# A nanobody against a phosphotransferase EIIB protein

Our target is the EIIB component of a phosphotransferase system from Actinomycetes, and our binder is a nanobody.

Target sequence: MSAKAESLIAAIGGRSNIGNVEACITRLRIEVSDPTKVDEEALREAGAFGVVLQGPVVQVVVGPEADALSAAMSKLLA

Starting nanobody: QVQLVESGGGLVQAGGSLRLSCAASGSISSNNIMGWYRQAPGKQRELVAAILSGGSTFYADSVKGRFTISRDNAKNTVYLQMNSLKPGDTAVYYCNLELFTGYNDYAYWGQGTQVTVSS

The predicted pose of the binder on its target:
């Protein structure tokens, strides 16, 4: 869980690029400062099934562990 | 608003097959996920399979190789082909739709369809 959360944070451009992380069922909804720092291949390597960029928002499909991953990421970003 | 209608459940002997269907009515954003969850009595609801609008799929380990999820975007319909069914697959199967636009996210659930696998 923590290693996966760390990999996701790094793939999104690190702590400085992340404003907010929320979970919705199978997705992580992540607000980012600079969408160009988001590395889609790294996200897939970290376990994402899909990645959708929607302006300043990155939707990362992670499956049923989305709530746990969101909590782990929020803890690391604190 | 979106309504989900499931069909295809029933009673089948172990080793048999069933095909579940779920039709979504209403306005559906281009970015969406359709999926199947199941819940057995006294258990938590678990994700069985999901398919993104772009075609990427996910399967729970317990169903890999036996279940196939597919979608028909023209009909806004998701299917779950369930082969080699086992008594442990007995559950209520729920259709799920996640819609996301970047600003608004919505989730919809069907009423569920019973699947019973007898030994």
């Amino acid at each position: 869980m923590s290693a996966k959360a760390e990999s996701l944070i790094a793939a999104i451009g690190g702590r400085s690029n992340i404003g907010n992380v929320e979970a919705c069922i199978t997705r992580l909804r992540i607000e980012v400062s600079d969408p160009t720092k988001v590395d889609e291949e790294a996200l897939r390597e970290a376990g994402a099934f899909g990645v959708v960029l929607q302006g300043p928002v990155v939707q990362v499909v992670v499956g049923p562990e989305a709530d746990a991953l969101s909590a782990a990421m929020s803890k690391l970003l604190a | 608003q979106v309504q989900l209608v499931e069909s295809g459940g029933g009673l089948v002997q172990a080793g048999g097959s069933l095909r579940l269907s779920c039709a979504a009515s209403g306005s559906i954003s281009s970015n969406n996920i359709m999926g199947w969850y199941r819940q057995a009595p006294g258990k938590q609801r678990e994700l069985v399979a999901a398919i993104l609008s772009g075609g990427s799929t996910f399967y729970a380990d317990s169903v890999k190789g036996r279940f196939t999820i597919s979608r028909d975007n023209a009909k806004n319909t998701v299917y779950l082909q369930m082969n080699s069914l086992k008594p442990g697959d007995t559950a209520v199967y729920y259709c799920n739709l996640e819609l996301f636009t970047g600003y608004n996210d919505y989730a919809y659930w069907g009423q569920g369809t019973q699947v019973t696998v007898s030994s």

Residues are numbered sequentially along each chain, not by an antibody scheme. Every structure and every effect on binding here is computed, and none is measured.

The starting design sits across the target's strands and neighbouring loops. In CDR3, Glu98 lies against the target's Ile25, hydrogen-bonds to its Thr26 and forms a salt bridge with its Arg27. Asp105 pairs with the target's Arg27 and Arg29. Phe100 rests on the target's Arg27, Val52 and Gln59, while the loop's backbone hydrogen-bonds to the target's Arg29 and Gln54.

The remaining contacts are largely nonpolar. Ile33 in CDR1 meets the target's Arg27 and Val61. In CDR2, Leu52 also meets Val61, and Phe58 covers the target's Phe49 and Pro64. From the framework, Tyr37 and Leu47 reach the target's Ile25 and Pro64, respectively.

We compare each variant with the baseline, the leading design at that moment. Mutations are always in the binder.

## CDR1 and CDR2 around the target's Val61

We begin with I33L, which is predicted to weaken binding. Ile33 fits against the target's Arg27 and Val61, but with leucine the model cannot place the binder reliably. The two side chains are the same size and branch at different points, so shape probably matters here. We keep isoleucine.

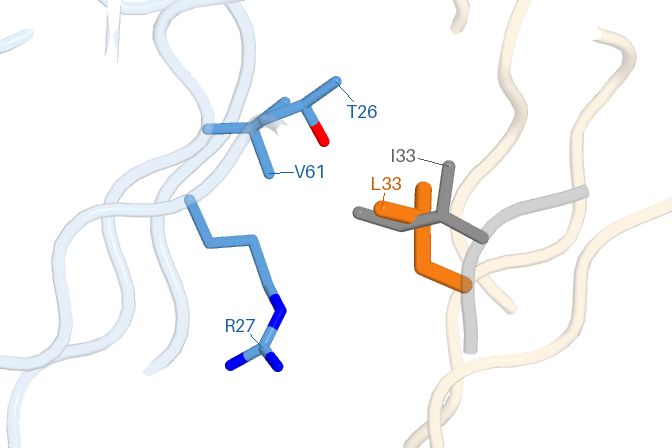
I33L beside the target's Thr26, Arg27 and Val61, with the old side chain in gray, the new one in orange and target residues in blue. These views use one predicted model apiece and draw its polar contacts as dashes; some don't hold up in repeat predictions, and the text doesn't count them.

Next come L52K and S56T together, and the modelled interaction gets much weaker. In the baseline, Leu52 leans on the target's Val61 and Ser56 only grazes its Phe49. The variant has no dependable docked position. A charged lysine against a nonpolar valine is a plausible cause, though we cannot separate it from the threonine. Both mutations are dropped.

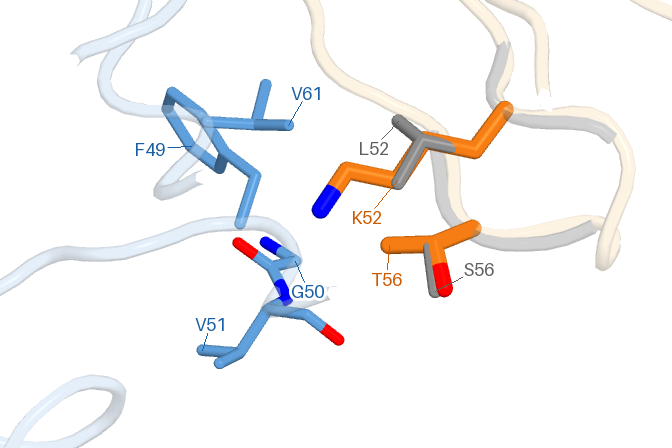
L52K and S56T, laid onto the baseline's pose, with the target's Phe49, Gly50, Val51 and Val61.

## Positions near the target's Phe49 and Arg29

The variant carrying T57M and Y103F is predicted to bind more tightly. Methionine at 57 brushes the target's Phe49 as lightly as threonine does. Tyr103 has a marginal contact with the target's Arg29, and phenylalanine makes no consistent contact at all. Each mutation removes a hydroxyl at the edge of the site, but the contacts do not explain the gain, and neither can take the credit alone. Both enter the baseline.

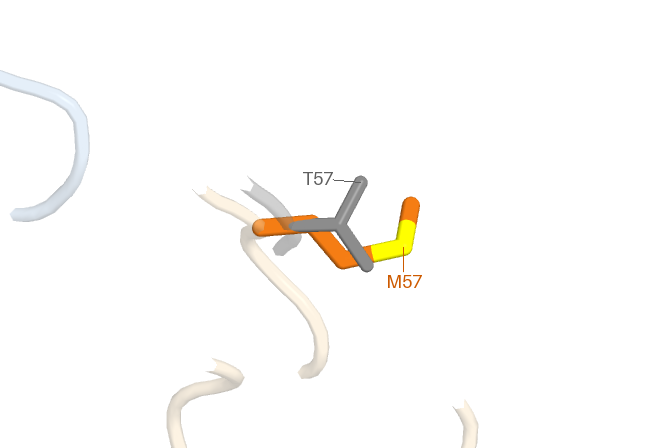
T57M, with no target residue near enough to be drawn.

With T101R and D105G, predicted binding is sharply reduced. Thr101 only skims the target's Gln54, whereas Asp105 forms a salt bridge with its Arg27, and after the change no convincing complex emerges. The pair removes a negative charge and adds a positive one near the target's arginines, which is likely unfavorable, and glycine may also loosen the loop. We carry neither forward.

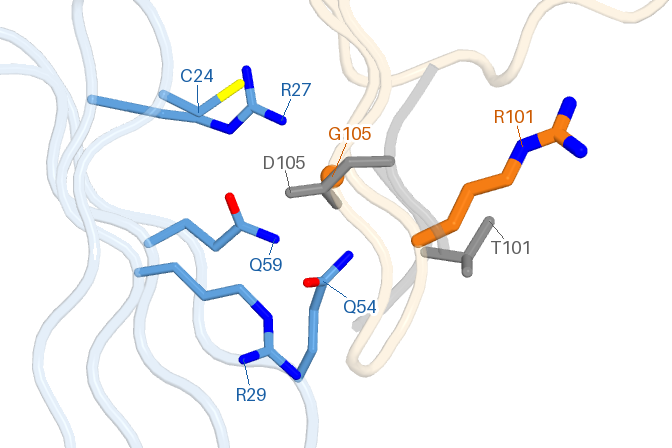
T101R and D105G with the target's Cys24, Arg27, Arg29, Gln54 and Gln59.

M57G is predicted to be deleterious. Either residue hardly touches the target's Phe49, so the differences lie elsewhere. The binder's Phe58 gains contacts with the target's Thr26 and Val61, and Asp105 gains a salt bridge to its Arg29. However, hydrogen bonds disappear between the binder's Ser56 and the target's Phe49 backbone, between Glu98 and the target's Thr26, and between the Phe100 backbone and the target's Gln54. Perhaps a flexible glycine lets CDR2 shift and reseats the whole binder. Methionine stays.

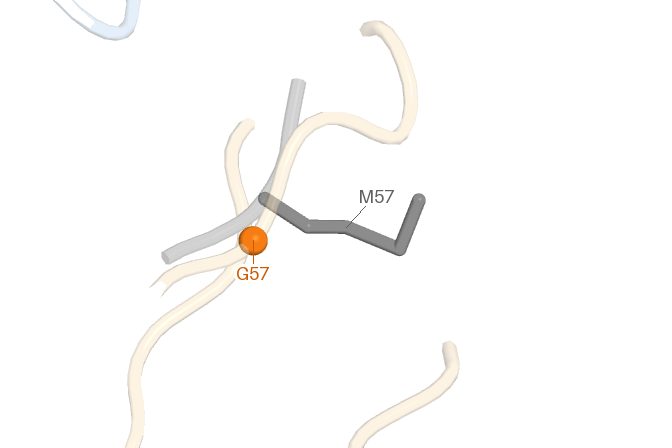
M57G, where no target residue lies within drawing range.

## CDR3 beside the target's Gln54

G102R is predicted to strengthen binding. Gly102 offers only backbone hydrogen bonds, to the target's Arg29 and Gln54. Arginine keeps these and lays its long side chain along the target's Gln54, Pro56 and Val57. Nearby, the backbone of the binder's Thr101 gains a hydrogen bond to the target's Arg29, and Asp105 gains a salt bridge to the same residue.

Notice that the new arginine makes no salt bridge itself. Its benefit probably comes from covering more surface and steadying the loop. Arg102 joins the baseline.

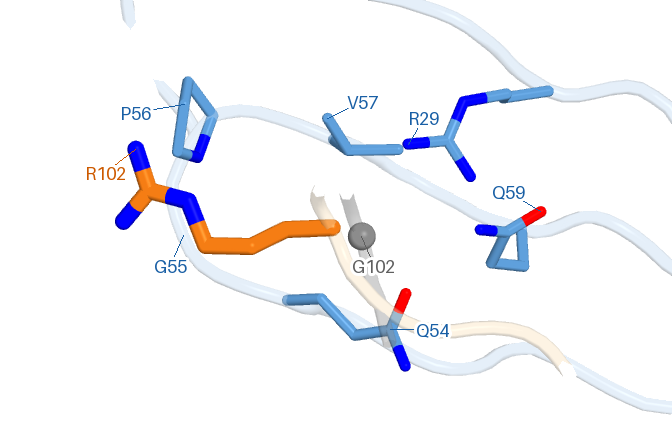
G102R with the target's Arg29, Gln54, Gly55, Pro56, Val57 and Gln59.

## The CDR2 face and neighbouring CDR3 positions

Combining L52R with F103Y gives a variant that is predicted to bind far more weakly. Leu52 sits against the target's Gly50 and Val61, and Phe103 is at most in passing contact with its Arg29. With the mutations, the model settles on no reliable arrangement. Tyr103 is compatible with docking in the starting design, so suspicion falls on the arginine. As with lysine, a long charged side chain seems ill suited to this nonpolar spot, although neither is tested alone. The baseline stands.

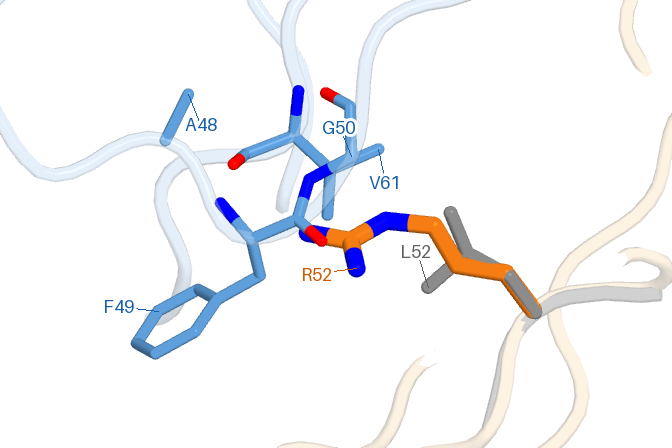
L52R, laid onto the baseline's pose, with the target's Ala48, Phe49, Gly50 and Val61.

F58Y together with E98W is predicted to be strongly deleterious. Phe58 covers the target's Phe49 and Pro64, while Glu98 engages its Ile25, Thr26 and Arg27. The variant's placement is too uncertain for us to read new contacts. Tryptophan is bulky and cannot replace glutamate's salt bridge, which could account for the loss, but the tyrosine's share is unknown. We discard both.

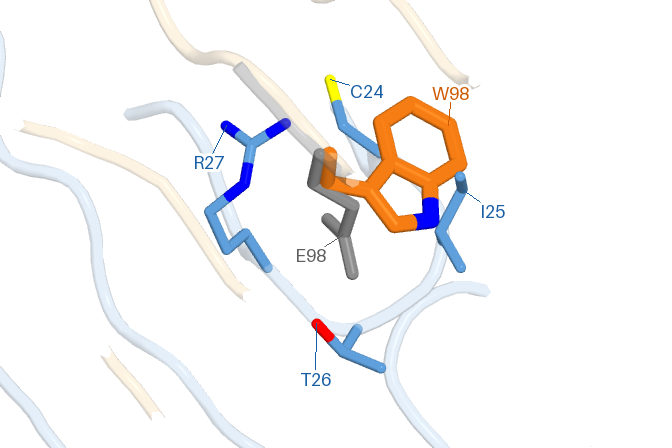
E98W, superposed on the baseline's pose, with the target's Cys24, Ile25, Thr26 and Arg27.

When F58G is paired with N96L, the modelled interaction gets considerably weaker. Glycine gives up the ring's contact with the target's Pro64 and scarcely reaches its Phe49. Position 96 stays peripheral, trading a faint contact with the target's Ile25 for one with its Thr26.

The binder's Tyr37 and Leu47 pick up contacts, but Leu52 leaves the target's Val61, and the backbones of Phe100 and Thr101 lose their hydrogen bonds to the target. The missing ring is the likelier cause, though the pairing leaves that open. Neither mutation is kept.

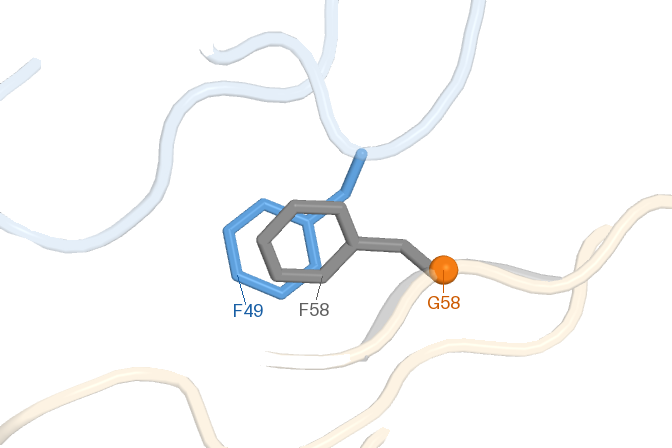
F58G beside the target's Phe49, with the old binder laid onto the new pose.

Now F58W on its own: predicted binding is improved. Tryptophan meets the same target residues as phenylalanine, Phe49 and Pro64, and the binder's Glu98 now also nestles against the target's Thr26. Aromatic rings pair well with other rings, including proline's, and the broader indole presumably covers this patch more fully. Trp58 becomes part of the baseline.

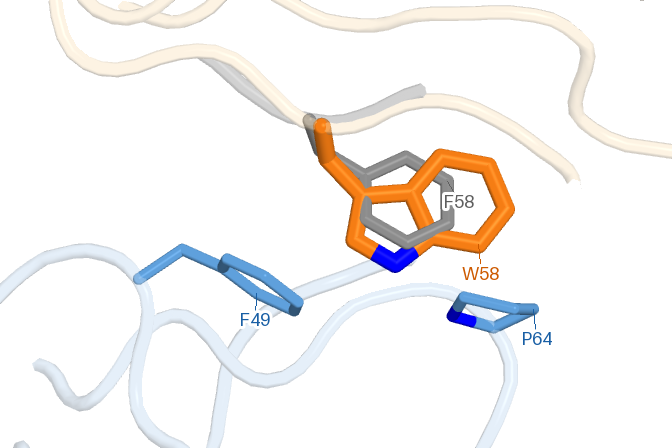
F58W with the target's Phe49 and Pro64.

## CDR3 against the target's arginines

F100V is predicted to weaken binding substantially. Valine retains contact with the target's Val52 and Gln59, as well as the backbone hydrogen bond to its Gln54, but no longer reaches its Arg27. The binder's Asp105 also ends up close to a like charge, the target's Glu22. An aromatic face can lie favorably against arginine, and a short aliphatic side chain seems a poor substitute. We keep phenylalanine.

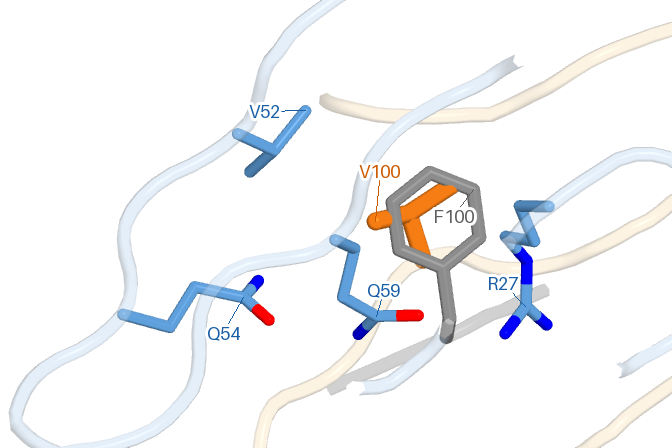
F100V with the target's Arg27, Val52, Gln54 and Gln59.

The D105Q variant is predicted to bind more weakly. Asp105 touches the target's Cys24 and forms salt bridges with its Arg27 and Arg29. Glutamine instead hydrogen-bonds to the target's Glu22 and Arg27. Elsewhere, Leu52 gains contact with the target's Gly50, while Ile33 loses its hold on the target's Arg27 and Glu98 fits less closely against its Thr26. Neutral hydrogen bonds apparently do not make up for the lost charge pairing, so aspartate remains.

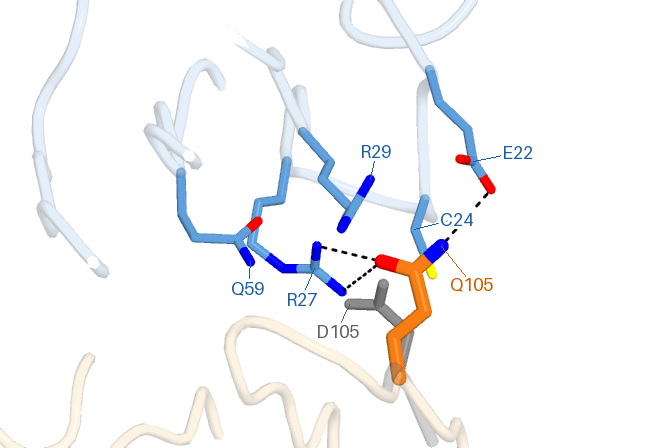
D105Q with the target's Glu22, Cys24, Arg27, Arg29 and Gln59.

With D105I, predicted binding is greatly reduced. Isoleucine keeps the contact with the target's Cys24 but offers nothing polar to its arginines. The binder's Tyr37, Leu52 and Trp109 find new nonpolar contacts, yet Ile33 parts from the target's Arg27, and Arg102 loses its hydrogen bond to the target's Gln54 and its contact with Val57. This suggests an order of preference at 105: acidic, then neutral polar, then nonpolar. The baseline is unchanged.

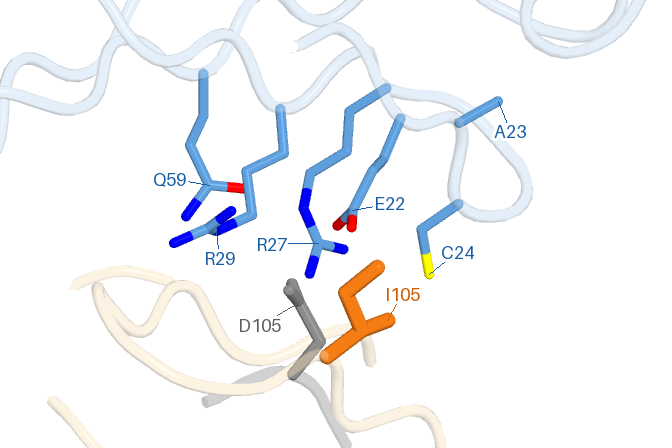
D105I with the target's Glu22, Ala23, Cys24, Arg27, Arg29 and Gln59.

For F100Y, the modelled interaction gets weaker. The ring still lies against the target's Arg27, Val52 and Gln59, but the backbone hydrogen bond to its Gln54 is gone, even as the binder's Leu47 gains contact with the target's Pro64. Making room for the hydroxyl may nudge the loop out of position. Tyrosine is not adopted.

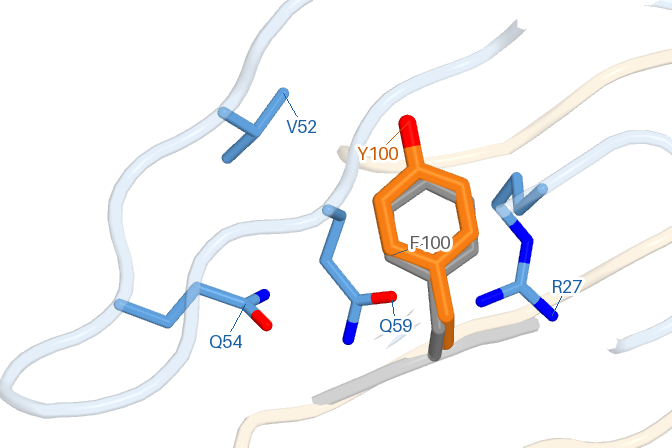
F100Y with the target's Arg27, Val52, Gln54 and Gln59.

F103W is predicted to be essentially neutral. Like phenylalanine, tryptophan only grazes the target's Arg29, so the larger ring seems to find nothing more to cover. We stay with Phe103.

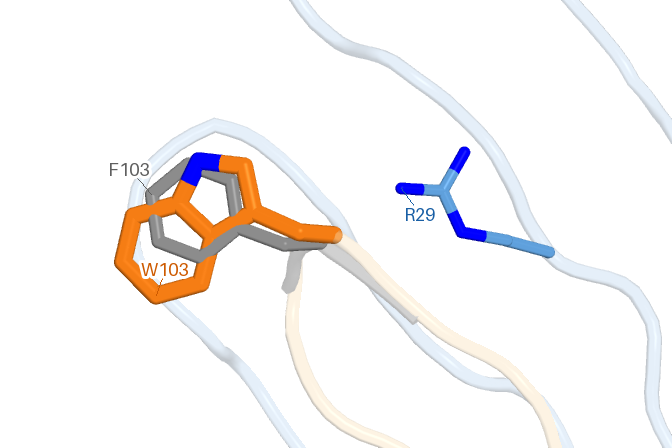
F103W beside the target's Arg29.

F100L is predicted to weaken binding markedly. Leucine reaches the same target residues as phenylalanine, Arg27, Val52 and Gln59, and keeps the backbone hydrogen bond to Gln54, so its own contacts do not explain the drop. Around it, the binder's Asn31 and Leu52 gain contacts, but Ile33 slips off the target's Arg27, Glu98 sits less snugly on its Thr26, and Arg102 loses its hydrogen bond to its Gln54.

Both aliphatic replacements fare worse than tyrosine, so we infer that the flat ring helps to seat the surrounding residues. Phe100 is retained.

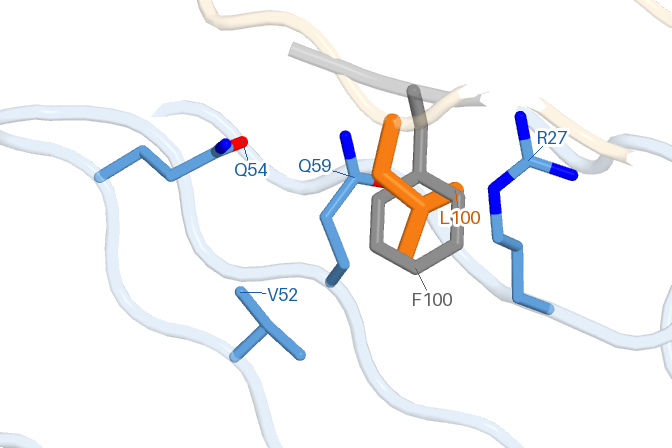
F100L with the target's Arg27, Val52, Gln54 and Gln59.

## The whole interface

The best design overall carries T57M, F58W, G102R and Y103F. It is predicted to bind far more tightly than the starting nanobody, with moderate confidence in the modelled interface.

Final nanobody: QVQLVESGGGLVQAGGSLRLSCAASGSISSNNIMGWYRQAPGKQRELVAAILSGGSMWYADSVKGRFTISRDNAKNTVYLQMNSLKPGDTAVYYCNLELFTRFNDYAYWGQGTQVTVSS

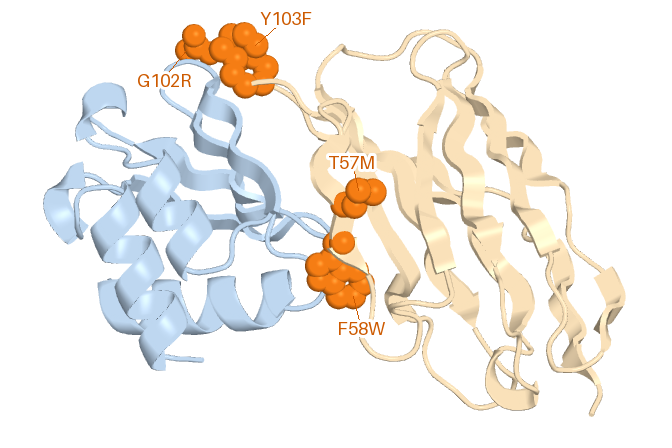
The final complex, with the target in pale blue, the binder in pale orange and the side chains that differ from the start as orange spheres.

So what does this target want? Facing its Arg27 and Arg29, the predictions favor acidic residues: aspartate at the binder's position 105 and, on less direct evidence, glutamate at 98. They favor phenylalanine at 100, against the target's Arg27, Val52 and Gln59. At 102 they favor arginine, which follows the target's Gln54, Pro56 and Val57 while preserving the loop's backbone hydrogen bonds.

On the nonpolar side, the predictions favor a broad tryptophan ring at 58 over the target's Phe49 and Pro64, with Ile33 and Leu52 against its Val61. Ser56 supplies a hydrogen bond to the target's Phe49 backbone. At the margins, methionine is preferred to glycine at 57, and phenylalanine and tryptophan serve about equally at 103.

The predictions argue against removing the charge at 105, against aliphatic residues or an added hydroxyl at 100, and against leucine at 33. More tentatively, because these mutations appear only in pairs, they discourage a positive charge at 52 or 101, tryptophan at 98 and losing the ring at 58.